Fitting a helical minibinder to AclJ

The site considered here on AclJ, a protein from Actinomycetes, posed a problem of mixed chemistry. Aromatic and aliphatic side chains lay beside polar residues and exposed backbone groups, so a binder had to cover nonpolar surface while offering hydrogen bonds to the groups it cut off from water. All structures and binding outcomes described here came from a structure prediction model, and none was measured.

The target sequence was: MLDMTDVTDSPTGWVAKHIERYVATDGADGHLFQGHAALLLTTRGRKSGVPRRTPLFYGRAGAAYLLVASNGGSVGHPSWYLNLRAEPSVTVQVLGEVFMATARTAGQDERPELWDIMVKTFGTYATYQRKTEREIPVVVLERG

The starting minibinder, 64 residues long, was: DELEKIRELIEKRIKFGAKYAEELAIAVVQTEKPEKVYELIKKLSKKQLEELLEKVEFLKALTQ

Structure prediction before any mutation:
Amino acid sequence: MLDMTDVTDSPTGWVAKHIERYVATDGADGHLFQGHAALLLTTRGRKSGVPRRTPLFYGRAGAAYLLVASNGGSVGHPSWYLNLRAEPSVTVQVLGEVFMATARTAGQDERPELWDIMVKTFGTYATYQRKTEREIPVVVLERG
Amino acid sequence: DELEKIRELIEKRIKFGAKYAEELAIAVVQTEKPEKVYELIKKLSKKQLEELLEKVEFLKALTQ
């Protein structure tokens, strides 16, 4: 098992360059990929306390931001989801705006609508869901 | 059907340039038949393939 510091040190050149350009340009370079919007999410590792920043496609539902914890359809949740389950207070950057948000997993009643929003945002999420028996979580980020 | 779409996108990428590069990357990341897609993308030049793999890696990161 890799510790969180190894994971923090291993962004590939493409991810690291994306984050660098996103931050340097207040998202002007990096917010859109073929019309799909991305944010930067910072979560805190529960065991280590080490903050980790990752780019993710997002959608919107009213004032909330939506994420999908797909991990490419693998059997396990991505690290950022596990981190925010343990510590729901996260930092988000959208374009030039950096703010605190509270993360929660979409409840059963709201998930179908929010999932549909995210599949419309990027259809690959439907493919990822077919690859796993895990119900892929939809995460709701509420500012504050 | 998926493979035919990818084959068409590869031909368009070769003939018409970079505007199909992102659409091809999205189709590749969505594939349920990666071994067959691997054979198809061999038609790309080294530079085109490197660009495709860069975009696919980027898409995978953003959809974790």

The binder's fourth helix supplied much of the initial interface, with Glu54, Phe58, Leu59 and Leu62 lying across the target's Trp14, His18, Phe33, Pro55 and Phe57. The backbone of its final residues hydrogen-bonded to target Phe57, Ser70 and Asn71, while its second helix reached target Phe33, Gln34, Phe122 and Thr124. A script chose the mutations, and each mutant was built on and compared with the template, meaning the best design up to that point.

The E57Y/L62W mutant was predicted to bind far worse than the starting template. Binder Glu57 had made no stable contact, but Leu62 had rested against target Pro55 and Phe57 and shared a backbone hydrogen bond with the latter. Tryptophan may have been too bulky there, although the mutant could not be placed reliably enough to tell.

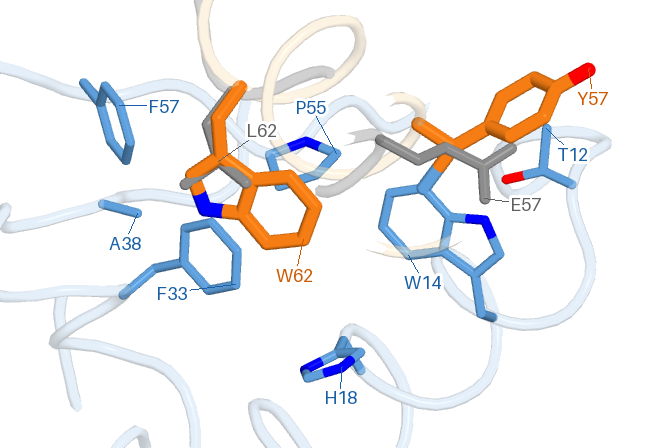
L62W and E57Y near target Trp14, Pro55 and Phe57, with old side chains gray, new ones orange and target residues blue. These views use one predicted model apiece and draw its polar contacts as dashes; some don't hold up in repeat predictions, and the text doesn't count them.

E22D/F58N/L59A underperformed in silico. All three original binder residues had touched target Phe33, with Phe58 also reaching target His18 and Leu59 reaching target Phe57. No dependable complex emerged, but replacing a ring and a leucine with smaller groups plausibly left this aromatic patch poorly covered.

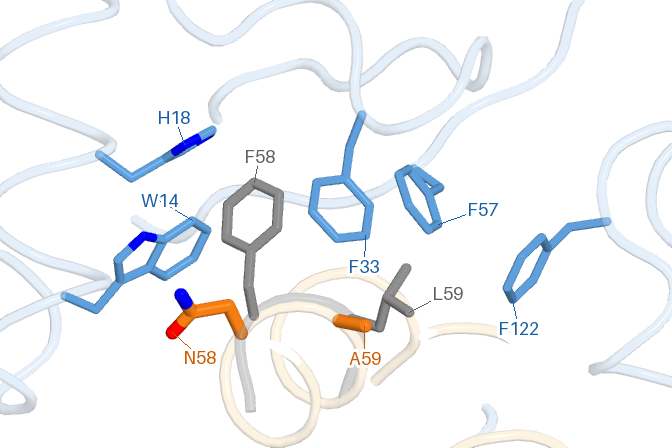
F58N and L59A beside target His18, Phe33 and Phe57.

With V29L/L59E/A61D, the predicted effect was strongly negative. Binder Val29 had only grazed the target, and Ala61 had sat at the edge of target Val15, Pro55 and Leu56. The mutant's position was uncertain, but carboxylates at binder positions 59 and 61 would have faced largely nonpolar surroundings, where shedding water is costly.

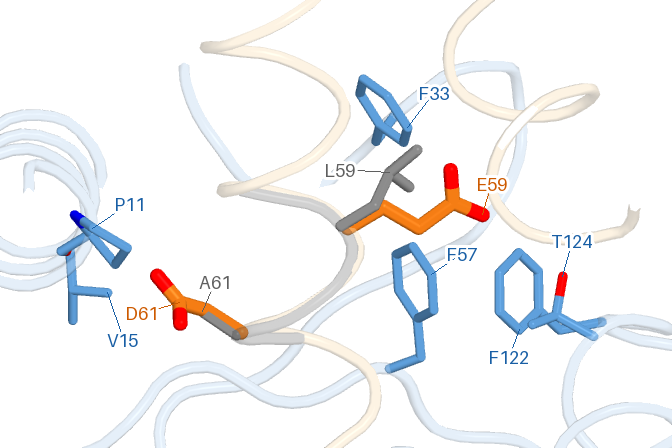
L59E and A61D with target Val15, Phe33 and Phe57.

Q30R/L62K scored far below the template. Binder Gln30, on the second helix, had hydrogen-bonded to target Thr124, and Leu62 had lain among hydrophobic groups. With no trustworthy arrangement to inspect, burial of the lysine's charge was a reasonable suspicion, though the arginine could also have contributed.

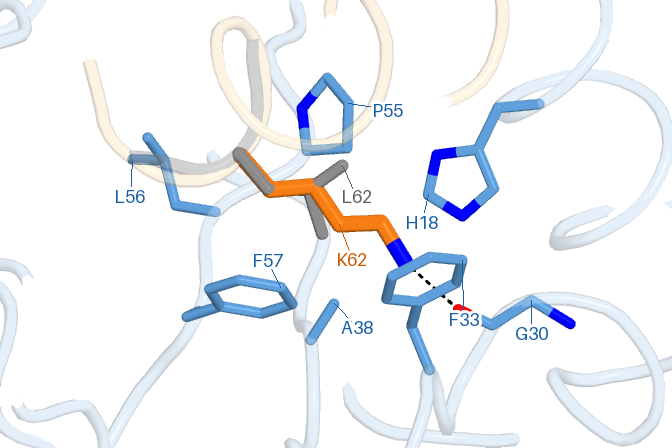
L62K among target Phe33, Pro55, Leu56 and Phe57.

The L3M/F58Y mutant was predicted to bind far better and became the template. Binder position 3, on the first helix, had no lasting target contact before or after. Tyr58 kept the phenylalanine's contacts with target His18 and Phe33 and added target Pro55. Elsewhere, binder Glu22 and Glu23 gained hydrogen bonds to target Gln34, and binder Lys55 settled against target Phe33. Tyrosine retains an aromatic ring while adding a polar tip, which may have suited this mixed surface. Its location made it the likelier cause, but the two mutations were not tested separately.

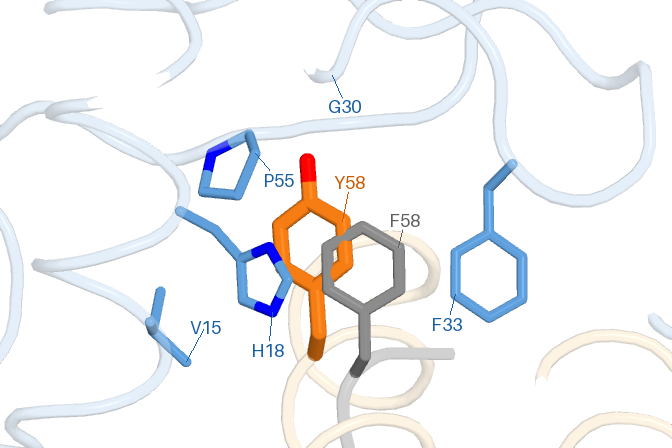
F58Y with target His18, Gly30, Phe33 and Pro55.

T31S/I41M/E50K left predicted binding essentially unchanged, and the template was retained. Binder positions 31 and 41 stayed clear of the target, while position 50 brushed target Trp14 with either charge. The hydrogen bond between binder Glu23 and target Gln34 disappeared, suggesting that it mattered little.

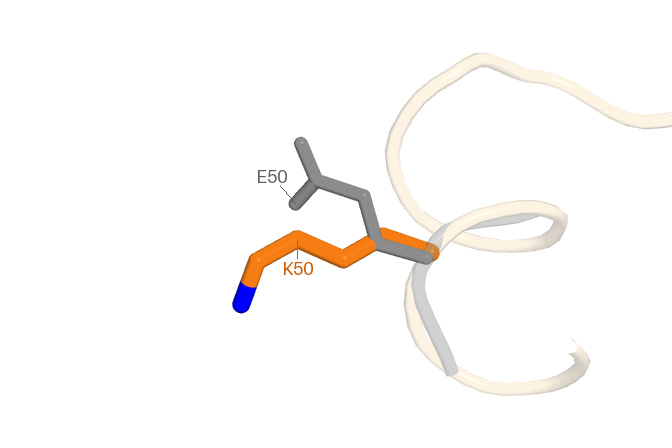
E50K on the binder, with no target residue near enough to be drawn.

The modelled interface deteriorated sharply with E54T/E57M/L62I. Binder Thr54 still touched target Trp14 but lacked the glutamate's hydrogen bond to target His18, and Met57 met that tryptophan more loosely than Glu57 had. Ile62 preserved the backbone bond to target Phe57 but traded target Phe33 for Ala38. Binder Tyr58, Ala61 and Thr63 also lost interactions. Isoleucine branches closer to the backbone than leucine and may have altered how the helix sat.

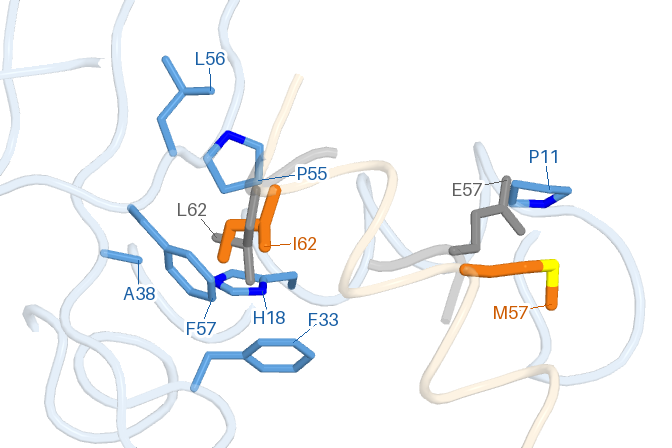
L62I and E57M near target Phe33, Ala38, Pro55 and Phe57.

V29R/K55R/A61K underperformed badly in silico. In the template, binder Val29 had skimmed target Tyr128, Lys55 had leaned on target Phe33, and Ala61 had fitted against target Val15 and Pro55. The mutant gave no reliable geometry. A long, charged lysine in a nonpolar space occupied by a methyl group offered one plausible explanation.

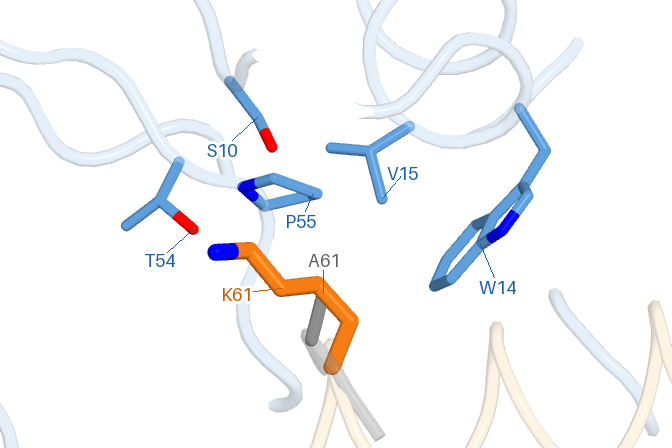
A61K beside target Trp14, Val15, Thr54 and Pro55.

E57K/A61Y/L62W was predicted to bind much worse. Binder Lys57 remained against target Trp14, and Tyr61 spread over target Trp14, Val15, Thr54 and Pro55. Trp62 reached target His18 but gave up target Phe33 and Leu56. Meanwhile, the binder's second helix lost its hydrogen bonds to target Gln34, and its Ile26 left target Phe33. The larger rings seemed to gain local contact at the expense of the fit elsewhere.

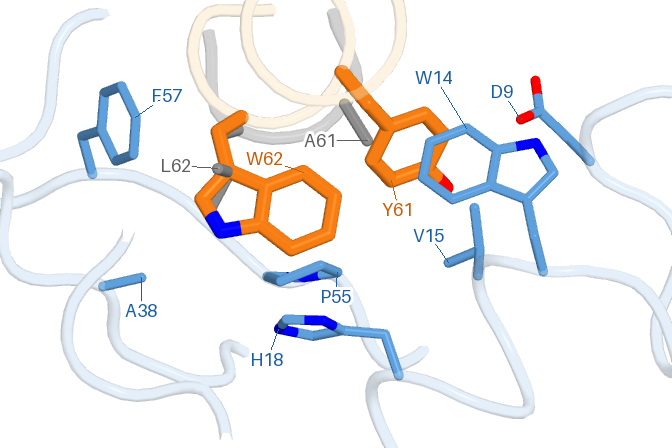
L62W and A61Y with target Trp14, Val15, His18 and Pro55.

R13M/F16Y/Q30T outperformed the template in silico, and all three mutations were carried forward. Binder positions 13 and 16, on the first helix, made no persistent target contact in either form. Thr30 stayed against target Thr124 without the glutamine's hydrogen bond. Binder Glu22 gained contact with target Gln34 and Glu54 with target His18, while Ile26 left target Phe122 and Thr63 left target Tyr125. These exchanges did not clearly explain the gain or single out a mutation.

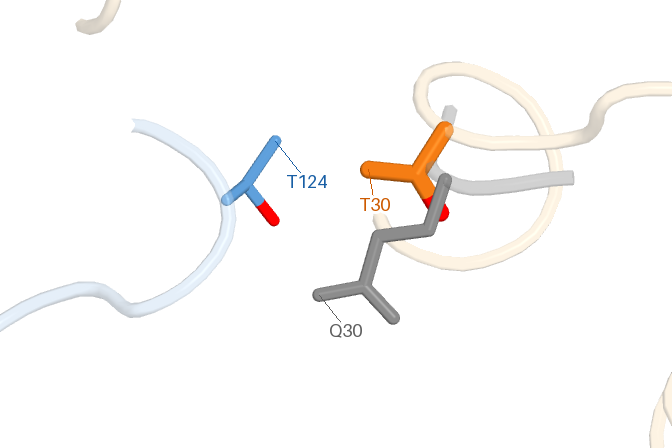
Q30T next to target Thr124.

For E54K/L59G/T63V, the predicted effect was large and negative. In the new template, binder Glu54 had formed a salt bridge with target Arg21, which a lysine would be expected to repel. Glycine removed the side chain covering target Phe33 and Phe57 and may have loosened the helix. Valine took away the hydroxyl of binder Thr63, which had lain against target Phe57 and Phe122. The resulting complex was too uncertain to distinguish these effects.

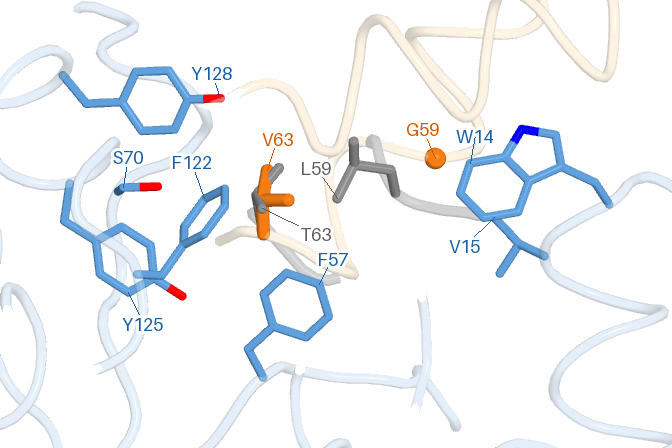
T63V and L59G near target Phe57, Ser70 and Phe122.

K55S/Y58F scored below the template. Binder Ser55 still touched target Phe33, and Phe58 still met target His18, Phe33 and Pro55. Missing was the hydrogen bond that Tyr58 made in this template to the backbone of target Gly30. That loss supported a role for the tyrosine hydroxyl, in agreement with the earlier gain, although shortening Lys55 could also have carried a cost.

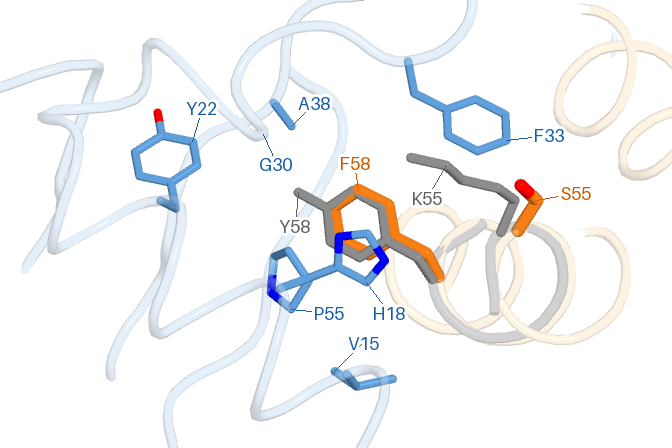
Y58F and K55S with target His18, Gly30, Phe33 and Pro55.

On introduction of A25Q/K46G/L62I, the modelled interface deteriorated greatly. Binder Gln25 gained a hydrogen bond to target Gln34, position 46 remained out of contact, and Ile62 again exchanged target Phe33 for Ala38. The binder shifted, and its Glu22 and Ile26 also came away from target Phe33. Uncovering that ring may have outweighed the new bond, whichever mutation caused the movement.

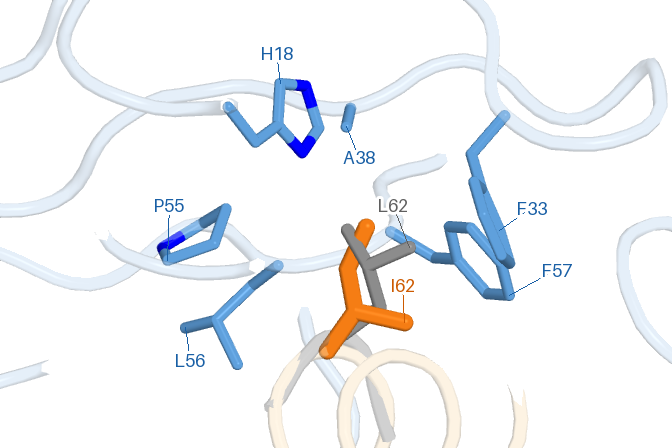
L62I amid target Phe33, Ala38, Leu56 and Phe57.

The K60T/L62V mutant was predicted to bind worse. Binder Lys60 had made only glancing contact with target Met1, and threonine made none that lasted. Val62 retained target Pro55, Leu56 and Phe57 but fell short of Phe33. Binder Glu54 also lost contact with target His18, as did Ala61 with target Pro55. The shorter valine probably filled the space less completely than leucine.

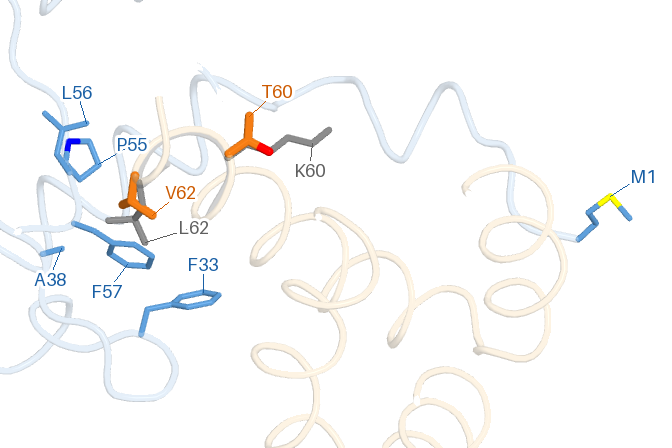
L62V and K60T with target Met1, Phe33, Pro55 and Phe57.

E22D/K55H/L62K underperformed by a wide margin in silico. Each replaced binder residue had touched target Phe33, and Glu22 had also hydrogen-bonded to the backbone of target Gln34. As with the earlier mutant containing Lys62, no convincing placement was found, consistent with a charge being poorly tolerated in that hydrophobic hollow.

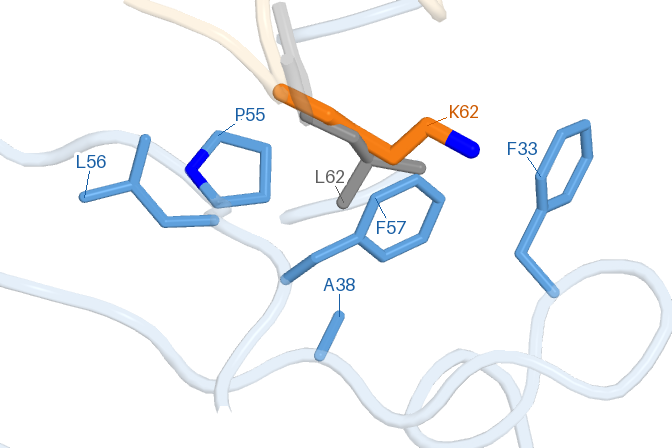
L62K facing target Phe33, Ala38, Pro55 and Phe57.

The predicted effect of E22M/L59F/L62S was negative. Binder Met22 lacked the glutamate's hydrogen bond to target Gln34, and Ser62 lost target Pro55 and Leu56, while Phe59 extended its reach to target Gln34 and Phe122. The binder moved, gaining a salt bridge from its Glu32 to target Arg130 but drawing its Leu53 and Glu54 off target Trp14. The added ring may have partly compensated for the small serine.

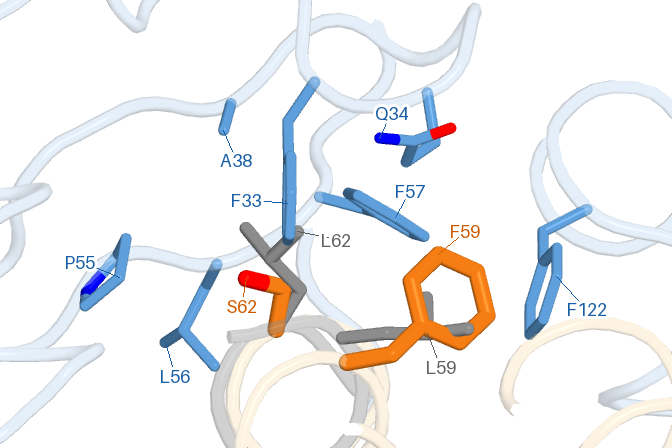
L62S and L59F near target Phe33, Gln34, Phe57 and Phe122.

E22Y/E54L/Q64M scored far below the template. Binder Tyr22 touched target Gln34 without the former hydrogen bond and no longer met target Phe33. Leu54 kept target Trp14 but lost target His18 and the salt bridge to Arg21. At the binder's terminus, Met64 lay against target Asn71 and kept that backbone bond, while the one to target Ser70 vanished. Added hydrophobic bulk apparently made a poor substitute for these polar links.

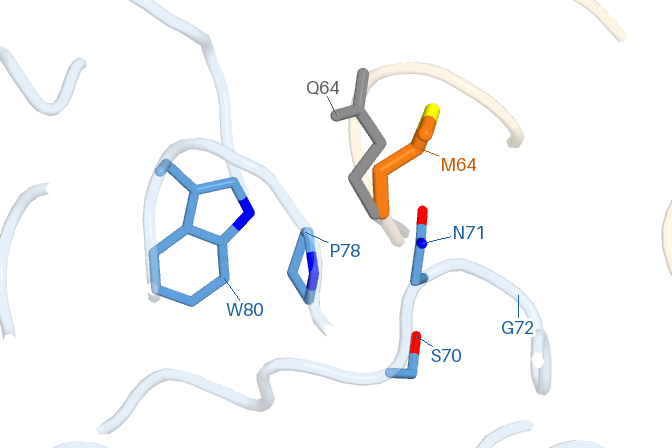
Q64M beside target Ser70, Asn71, Gly72 and Trp80.

K55E/L59M/L62M was predicted to bind far worse. Binder Glu55 scarcely reached target Phe33, Met59 exchanged target Phe57 for Phe122, and Met62 left target Phe33 and Leu56 for His18. The binder shifted, with its Glu22 and Ile26 losing target Phe33 as well. Since methionine is also nonpolar, side-chain shape may have mattered, though the charge reversal at position 55 clouded that inference.

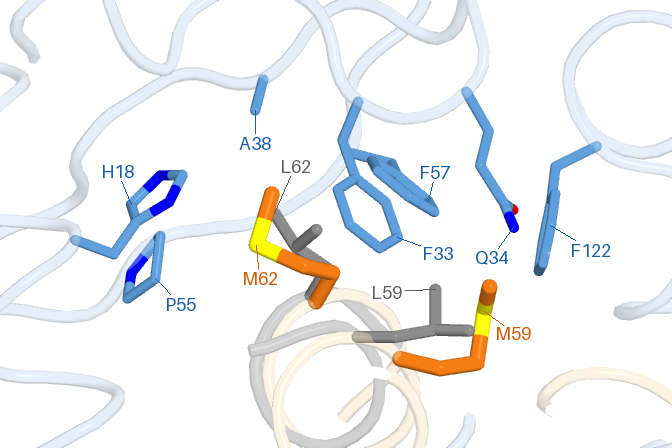
L62M and L59M with target His18, Phe33, Phe57 and Phe122.

The best design overall combined L3M/F58Y with R13M/F16Y/Q30T. It was predicted to bind far better than the start, and its interface was modelled with confidence. Its sequence was: DEMEKIRELIEKMIKYGAKYAEELAIAVVTTEKPEKVYELIKKLSKKQLEELLEKVEYLKALTQ

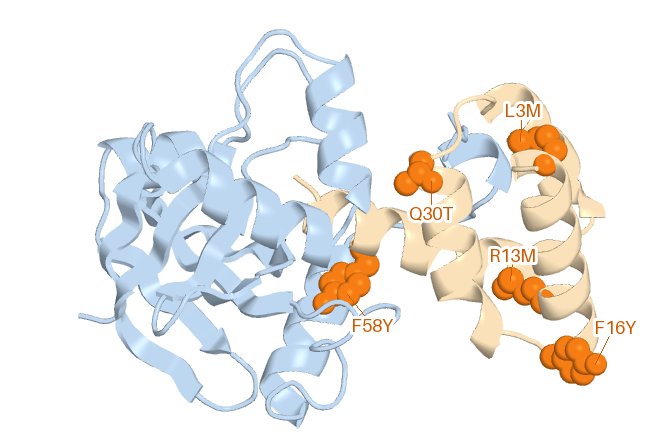
The whole final complex, with the target pale blue, the binder pale orange and the side chains changed by L3M/R13M/F16Y/Q30T/F58Y as orange spheres.

Taken together, the predictions favored a closely fitted nonpolar face on the binder's fourth helix. Leucines at positions 59 and 62 covered target Phe33 and Phe57, and a small alanine at 61 fitted against target Val15 and Pro55. Tyrosine at 58 offered a ring to target His18 and Phe33 and a hydrogen bond to target Gly30. Every mutant that replaced Leu62 fared worse, although each carried other mutations too.

Around that core, the favored binder kept glutamate at 54 for target Trp14, His18 and Arg21, and glutamate at 22 for the backbone of target Gln34. Its Ile26 and Lys55 helped enclose target Phe33, its Thr30 met target Thr124, and its last three residues made backbone hydrogen bonds to target Phe57 and the loop from Ser70 to Gly72. The predictions argued against charges at binder positions 59, 61 and 62, large rings at 61 and 62, loss of the glutamates at 22 and 54, and changes that drew the binder away from target Phe33.